Engineer: Which surface of the target does this nanobody cover? The target is a UPF0033 domain-containing protein from Catenovulum.

Target sequence: MRFSLDSTGQMCPMPLLNLKLLLKNCKTGDTIEQSITDKTSLKDIPAWLENKGHQVEIIEKSDGTYLIKSLIL

Starting nanobody: EVQLVESGGGLVQPGGSLRLSCAASGSGVSSFTKAWYRQAPGKGRELVAGINTRGGANYADSVKGRFTISRDNAKNTLYLQMNSLRPEDTAVYYCAFFRLDGGSGPDYEYWGQGTLVTVSS

Structure prediction before any mutation:
Amino acid sequence: MRFSLDSTGQMCPMPLLNLKLLLKNCKTGDTIEQSITDKTSLKDIPAWLENKGHQVEIIEKSDGTYLIKSLIL
Amino acid sequence: EVQLVESGGGLVQPGGSLRLSCAASGSGVSSFTKAWYRQAPGKGRELVAGINTRGGANYADSVKGRFTISRDNAKNTLYLQMNSLRPEDTAVYYCAFFRLDGGSGPDYEYWGQGTLVTVSS
Repeated sequence: MRFSLDSTGQMCPMPLLNLKLLLKNCKTGDTIEQSITDKTSLKDIPAWLENKGHQVEIIEKSDGTYLIKSLIL
Repeated sequence: EVQLVESGGGLVQPGGSLRLSCAASGSGVSSFTKAWYRQAPGKGRELVAGINTRGGANYADSVKGRFTISRDNAKNTLYLQMNSLRPEDTAVYYCAFFRLDGGSGPDYEYWGQGTLVTVSS
């Protein structure tokens, strides 16, 4: 499954906590695309995901928002 | 180990207020990220409010301006002040404490049993 999570305008800890809640419904091979504007979350979310063994890619959009793409492993 | 016990739920009319408390037992919880979630009948659990380790509070859009999360580290207690309650706020409310480690250490996640809030005329 491919999941989307819009966390634009939210600040720590809301983006990470919402991601954790979504992850409870994910299986190996699922992907998540999370939109972020909070710089603290931009640092913390990739670090947390990688420590859990997931693959992460960060894409900066032209409007200054960030997309965190993760593959659940 | 950490145990969480919620209290303060009940029946209230629309427009009313309730204050939920979450008492934590155990040591070292002042540095945990803390949050309130809720689950309405037949619905998935949703994040309502969170407070980071430095005390910064943030809210879901559906409750912003009506709910206030706060903590008392000396008493190991988390609070949710709920004002201007609506029927759609009816749910079982859960507190949760997290140690979210961005490094190599393990994460910890603790949940309370839930307290029912019913908003009905």

Analyst: It covers a hydrophobic patch formed by target Met11, Pro13, Met14, Leu16, Leu17 and Leu21, and a more polar area with Lys20, Lys24, Trp48, Asn51 and Lys52. CDR1, CDR2 and the framework lie over the first, while CDR3 reaches the second. Numbering is sequential along each chain, not by an antibody scheme. All structures here are modeled, and every effect on binding is a prediction rather than a measurement.

Engineer: With the starting nanobody as the template, meaning our best design so far, what does p.Ile51Tyr do?

Analyst: The variant is predicted to bind much worse. Binder Ile51, in CDR2, only grazes target Pro13, and with tyrosine the nanobody has no reliable placement. So slight a contact doesn't explain the loss, though the larger ring may disturb the loop.

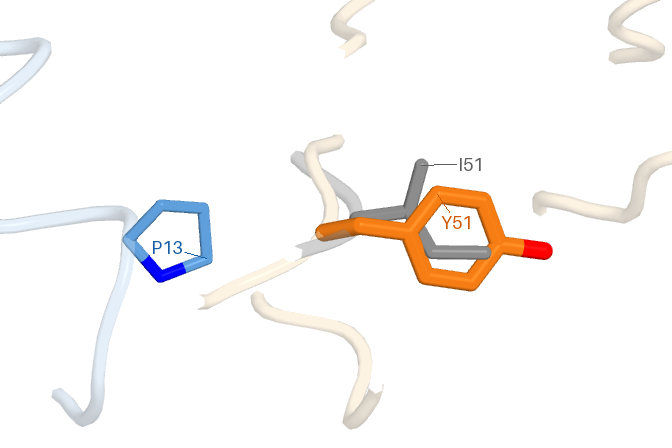
The p.Ile51Tyr variant is laid onto the earlier pose near target Pro13, with the old side chain gray, the new one orange and target residues blue. Here and below, any dashes link polar atoms that lie close in one sampled model; some don't hold up in repeat predictions, and the text doesn't count them.

Engineer: What about p.Gly50Phe, p.Asn58Met and p.Tyr59Leu together in CDR2?

Analyst: That variant is far less likely to bind, by the model. Binder Asn58 rests against target Met11 and Met14 and hydrogen-bonds to the Cys12 backbone, a bond methionine is ill suited to keep. Binder Gly50 and Tyr59 both brush target Met14. The new pose is uncertain, and no single replacement can be blamed.

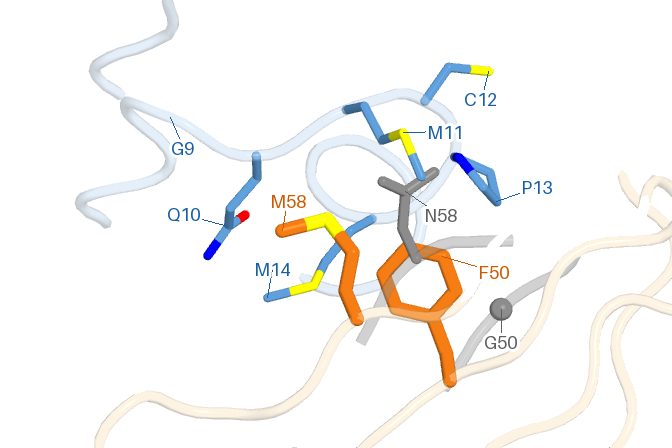
Replacements p.Asn58Met and p.Gly50Phe are shown with target Gly9 through Met14.

Engineer: And p.Phe98Asp, in CDR3?

Analyst: It is predicted to bind better and becomes the template. Binder Phe98 lies against target Leu17 and Lys20. Aspartate gives up the leucine contact but stays against Lys20 and forms a salt bridge with it. Pairing that positive charge seems to be worth more than the ring's hydrophobic contact.

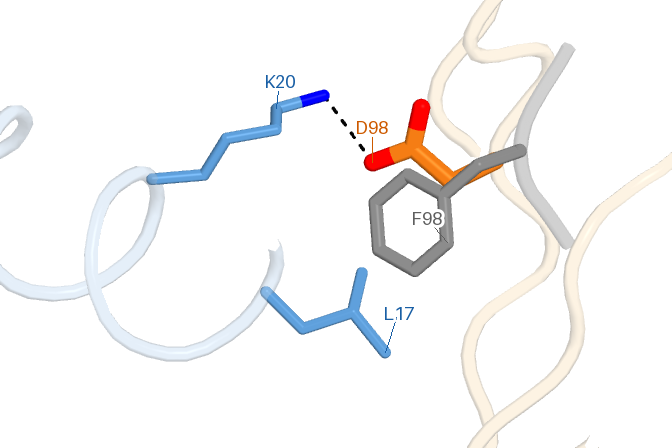
Replacement p.Phe98Asp is shown beside target Leu17 and Lys20.

Engineer: How does p.Glu109His fare?

Analyst: It is predicted to destabilize the complex severely. Binder Glu109, in CDR3, forms salt bridges with target Lys20 and Lys24. Histidine is mostly uncharged at neutral pH, so losing that attraction plausibly explains why no dependable pose emerges.

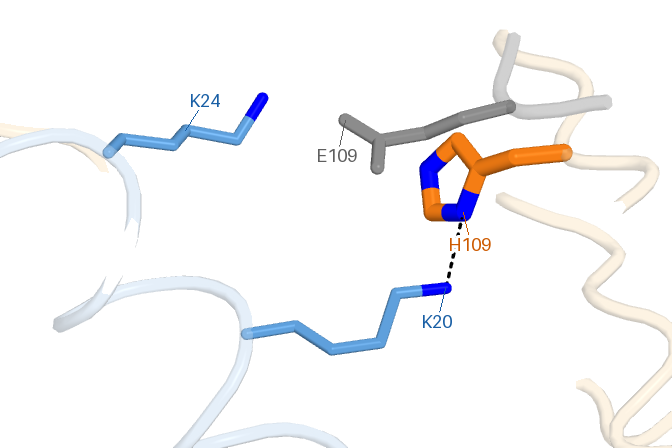
Replacement p.Glu109His is shown with target Lys20 and Lys24.

Engineer: Suppose we combine p.Asn58Ser, p.Asp98Arg and p.Gly103Asp.

Analyst: Predicted binding is much worse, with no settled pose. Arginine puts a positive charge where binder Asp98 pairs with target Lys20, and serine may be too short to keep the bond to the target Cys12 backbone. Binder Gly103, in CDR3, only skims target Asn51 and Lys52 in this template. Repulsion is plausible, but the effects can't be separated.

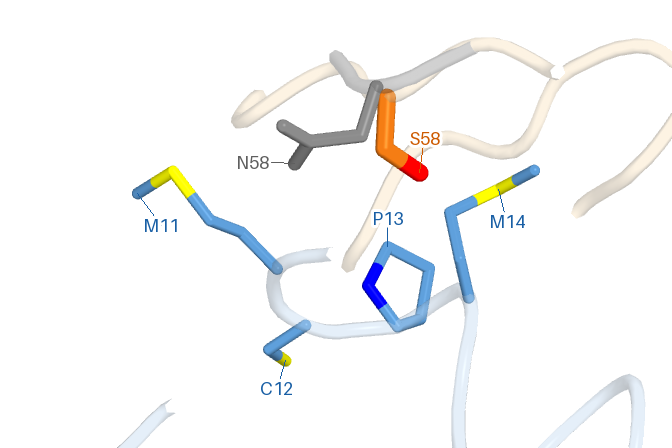
Replacement p.Asn58Ser is overlaid on the earlier pose beside target Met11 through Met14.

Engineer: What comes of p.Asn58Ile with p.Gly103Tyr?

Analyst: By the model, the pair is less likely to bind, so the template stays. The nanobody sits differently: its residue 58 leaves target Met11, Cys12 and Met14 for Asn18, Leu21 and Leu22, while its Tyr103 only grazes target Lys20, Lys24 and Lys52. An isoleucine side chain can't hydrogen-bond, which may contribute to the shift.

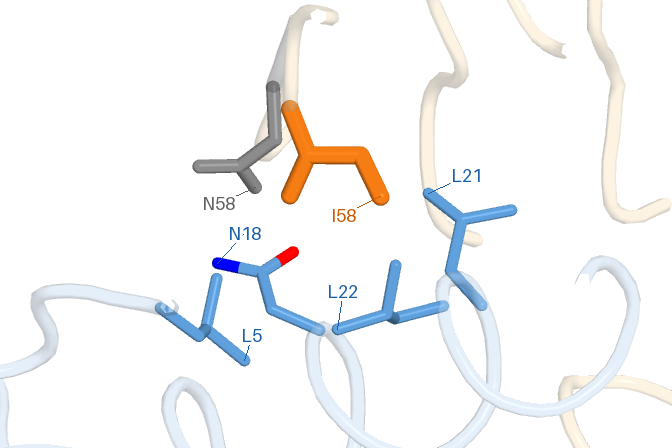
Replacement p.Asn58Ile is shown near target Asn18, Leu21 and Leu22, with the old binder laid onto the new pose.

Engineer: What does p.Gly50Asn do alone?

Analyst: It makes the nanobody far less likely to bind, by the model. Binder Gly50 lightly touches target Pro13 and Met14, and the asparagine variant can't be placed with confidence. There may be no room for a side chain here.

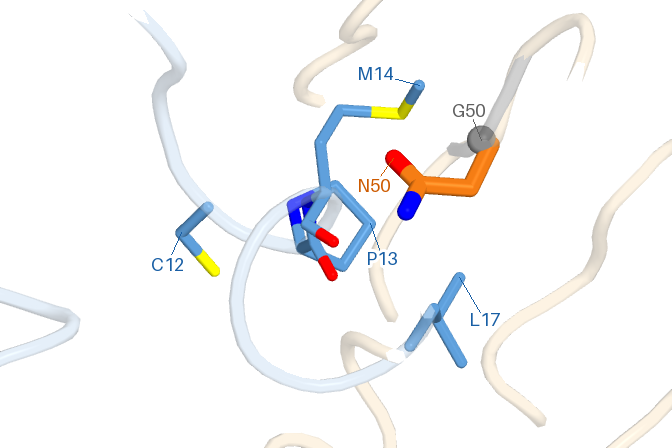
The p.Gly50Asn variant is laid onto the earlier pose with target Cys12, Pro13, Met14 and Leu17.

Engineer: And p.Asn52Ile plus p.Asn58Leu?

Analyst: Together they are predicted to destabilize the complex greatly. Binder Asn52, in CDR2, sits at the edge of target Cys12 and Pro13, and binder Asn58 bonds to that loop's backbone. The variant's contacts are uncertain, but both polar amides are gone. Despite its hydrophobic side chains, this target loop may need a polar partner for its backbone.

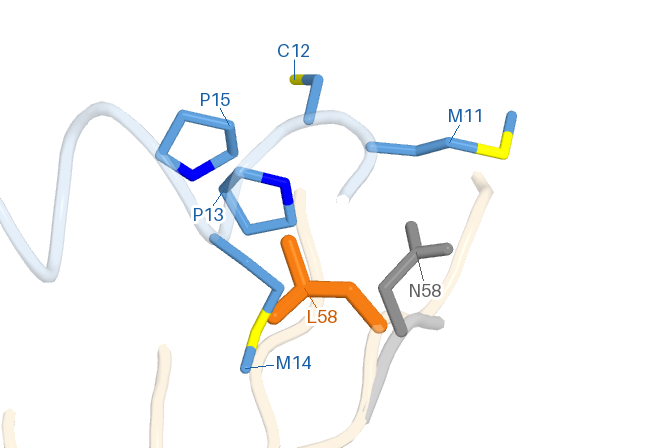
Replacement p.Asn58Leu is overlaid on the earlier pose beside target Met11 through Pro15.

Engineer: What happens with p.Asp98Ala?

Analyst: The variant is predicted to bind much worse and has no trustworthy pose. Alanine offers neither aspartate's salt bridge to target Lys20 nor the broad contact surface of the original phenylalanine. That suggests aspartate helps through its charge, and not merely by being smaller.

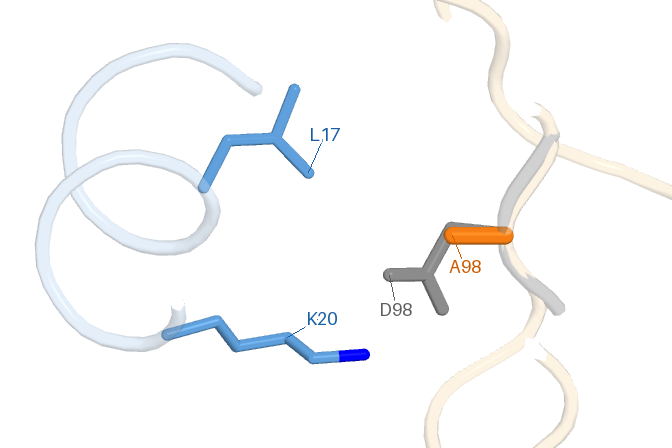
The p.Asp98Ala variant is laid onto the earlier pose near target Leu17 and Lys20.

Engineer: How about p.Asn52Arg with p.Gly102Arg?

Analyst: Binding becomes far less likely, by the model, and the pose is unresolved. In the template, binder Asn52 just reaches target Cys12 and Pro13, and Gly102 in CDR3 brushes target Trp48 and Asn51. The arginines add bulk and positive charge against a lysine-rich surface, and either could be responsible.

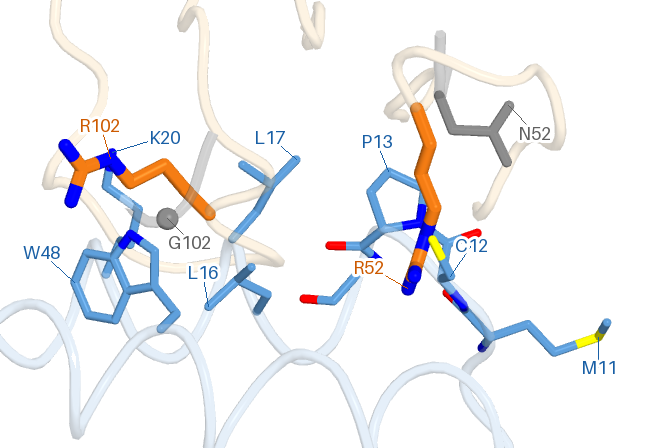
Replacements p.Asn52Arg and p.Gly102Arg are overlaid on the earlier pose, with target residues including Cys12, Pro13, Lys20 and Trp48.

Engineer: What about p.Asn58Asp with p.Gly105Thr?

Analyst: This variant is predicted to bind much better and becomes the template. Binder Asp58 still lies against target Met11 and Met14, but hydrogen-bonds to the backbone of Met11 instead of Cys12. A carboxylate is a good acceptor for a backbone NH, which may suit this loop. In CDR3, Gly105 grazes target Lys52, whereas Thr105 has no lasting target contact. The contacts point toward Asp58, but threonine could help by shaping CDR3, so the credit belongs to the pair.

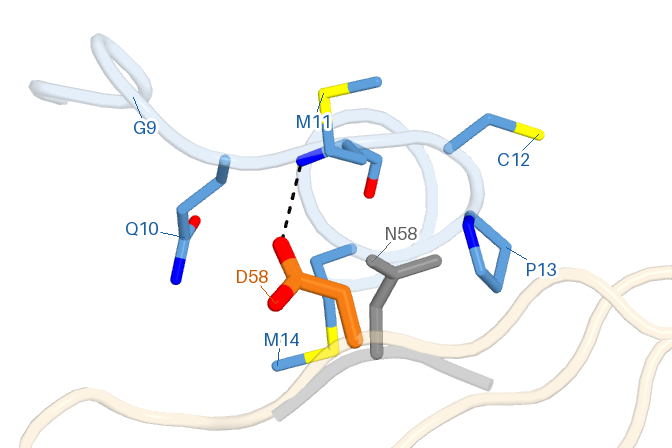
Replacement p.Asn58Asp is shown with target Gly9 through Met14.

Engineer: What does p.Gly50Pro do on that template?

Analyst: It is predicted to destabilize the complex sharply. Where binder Gly50 just meets target Pro13 and Met14, proline adds a ring and restricts the backbone. No convincing pose remains, which fits the crowding suspected with asparagine.

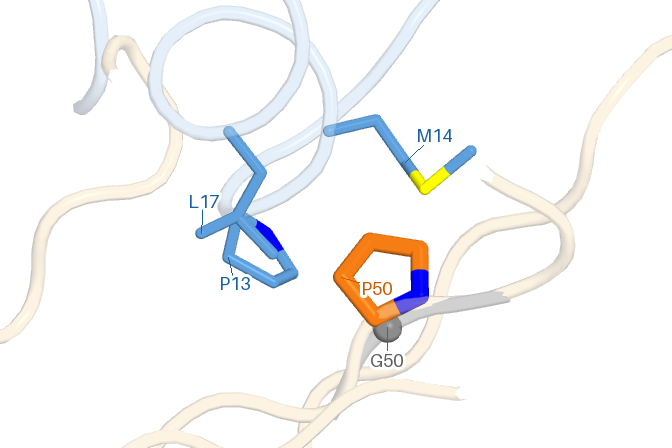
The p.Gly50Pro variant is laid onto the earlier pose beside target Pro13, Met14 and Leu17.

Engineer: And p.Ala35Gly, p.Leu100Ile and p.Ser104Lys together?

Analyst: They are predicted to stabilize the complex, and all three enter the template. In CDR1, residue 35 loses a faint contact with target Leu17. In CDR3, Ile100 keeps leucine's contact with target Leu16 but not Lys20, and Lys104 settles against target Asn51, which serine only brushes. The backbone of binder Thr105 also gains a hydrogen bond to target Lys52. CDR3 may be seated better, though no replacement is isolated as the cause.

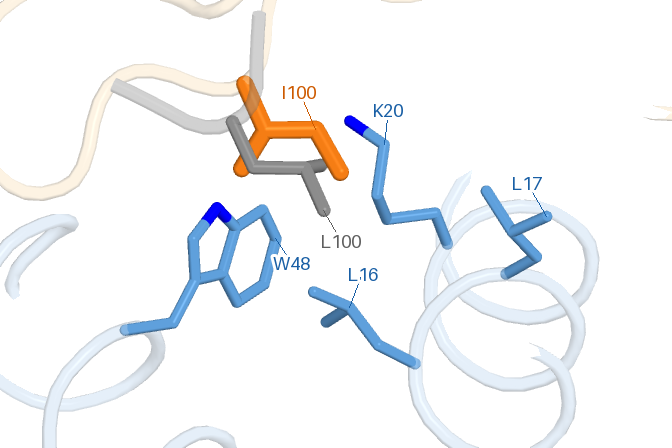
Replacement p.Leu100Ile is shown with target Leu16, Leu17, Lys20 and Trp48.

Engineer: What follows from p.Asp58Arg and p.Asp98Gly?

Analyst: Much worse binding is predicted, with no reliable placement. The variant removes both the carboxylate that bonds to the target Met11 backbone and the one that pairs with target Lys20. Either loss could matter, and the alanine variant already suggests that position 98 is sensitive.

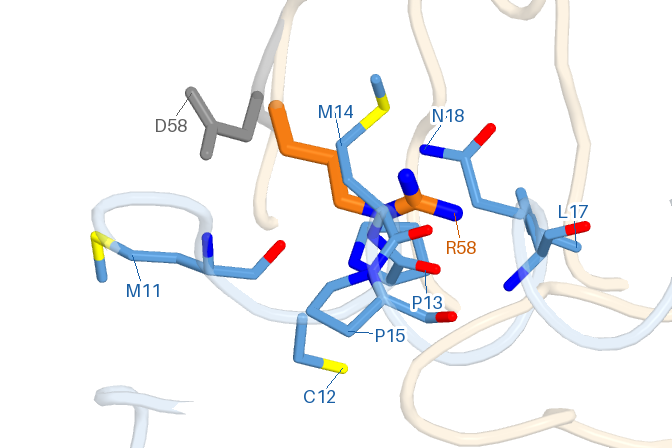
Replacement p.Asp58Arg is overlaid on the earlier pose near target Met11 through Pro15, Leu17 and Asn18.

Engineer: How does p.Gly50Asp with p.Asn52Ser compare?

Analyst: It is far less likely to bind than the template, by the model, and its pose is unclear. Binder Asn52 by now rests against target Cys12 and Pro13, and binder Gly50 skims target Pro13, Met14 and Leu17. Aspartate would probably push a charge into that hydrophobic patch, while serine may give up some contact.

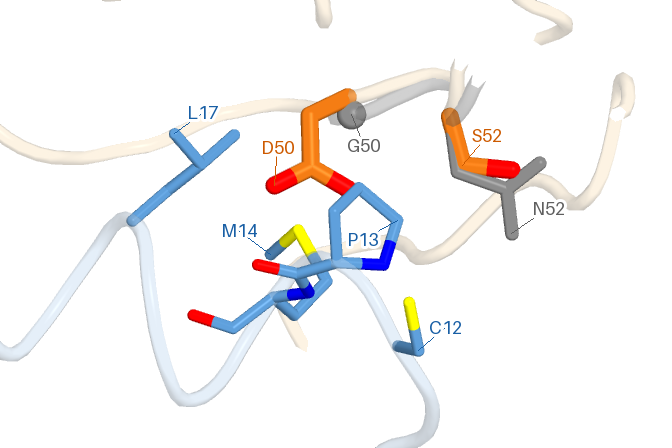
Replacements p.Gly50Asp and p.Asn52Ser are overlaid on the earlier pose with target Cys12, Pro13, Met14 and Leu17.

Engineer: What about p.Asp107Ile, in CDR3?

Analyst: It is predicted to bind worse and isn't kept. Binder Asp107 forms salt bridges with target Lys20 and Lys52, and both touches and hydrogen-bonds to Trp48. Isoleucine lies against Trp48 and Lys52 without those polar bonds. Binder Asp101, Gly102 and Gly103 also lose their backbone hydrogen bonds to target Asn51 or Lys52. A new bond from binder Gly103 to target Asn51, and added packing of binder Asp98 against target Lys20, apparently don't compensate.

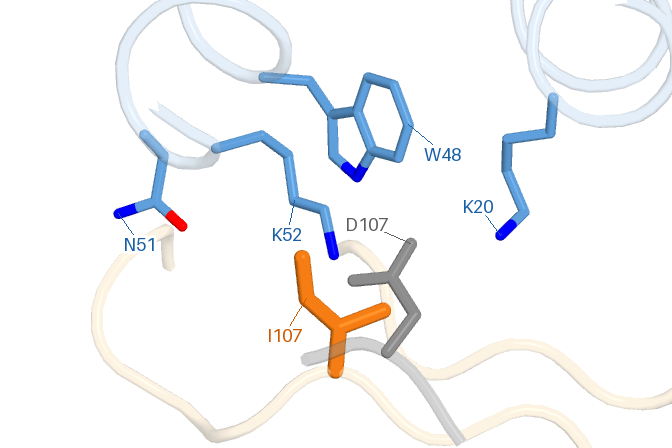
Replacement p.Asp107Ile is shown with target Lys20, Trp48, Asn51 and Lys52.

Engineer: And p.Gly50Leu with p.Tyr59Met?

Analyst: The pair is predicted to destabilize the complex greatly, leaving no credible pose. Binder Gly50 lies close to target Pro13, Met14 and Leu17, and binder Tyr59 has only glancing contact with target Gln10 and Met14. Leucine matches the patch chemically, so its size may be the trouble, though the methionine could contribute.

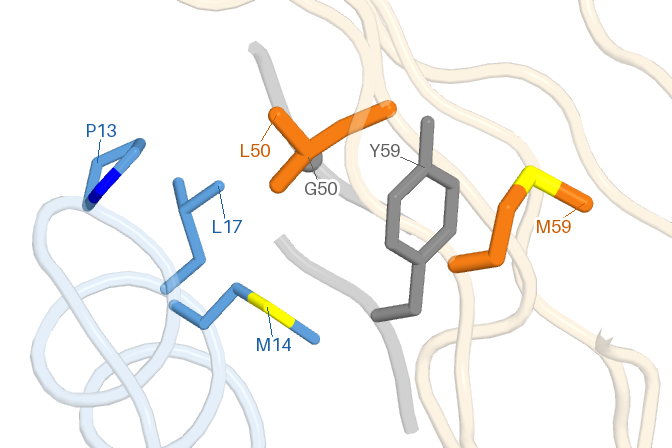
Replacements p.Gly50Leu and p.Tyr59Met are shown with target Pro13, Met14 and Leu17.

Engineer: Which design comes out best overall?

Analyst: The template carrying p.Ala35Gly, p.Asn58Asp, p.Phe98Asp, p.Leu100Ile, p.Ser104Lys and p.Gly105Thr. It is predicted to bind much better than the starting nanobody, and its interface is modeled with confidence.

Its sequence: EVQLVESGGGLVQPGGSLRLSCAASGSGVSSFTKGWYRQAPGKGRELVAGINTRGGADYADSVKGRFTISRDNAKNTLYLQMNSLRPEDTAVYYCAFDRIDGGKTPDYEYWGQGTLVTVSS

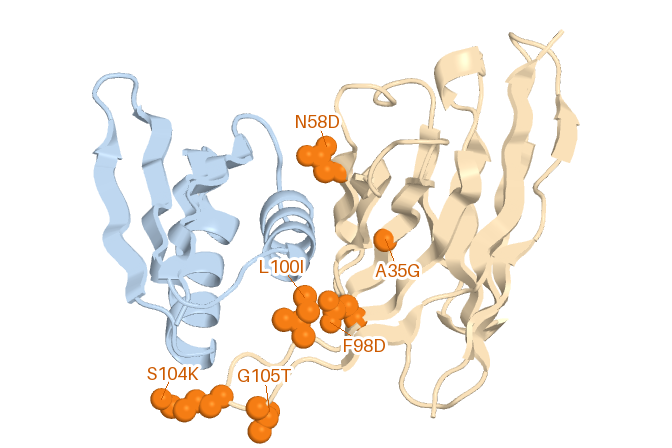
The whole final complex is shown with the target pale blue, the binder pale orange and side chains that differ from the start as orange spheres.

Engineer: So what does this target want from a binder?

Analyst: The predictions favor acidic CDR3 side chains facing the target's lysines: Asp98 for Lys20, Asp107 for Lys20 and Lys52, and Glu109 for Lys20 and Lys24. Each is supported by a single-replacement variant. The CDR3 backbone adds hydrogen bonds to target Asn51 and Lys52.

In CDR2, they favor glycine at 50 and short polar side chains against the target loop, with binder Asn52 at target Cys12 and Pro13 and binder Asp58 at the target Met11 backbone. The evidence for those two comes only from combined replacements. Binder Ile100 covers target Leu16, while binder Thr33, Tyr37 and Leu47, which no variant changes, cover much of the remaining hydrophobic patch.

The predictions argue against removing the CDR3 acids, adding a side chain at 50 or putting tyrosine at 51, and, less directly, against hydrophobic residues or arginine at 52 and 58.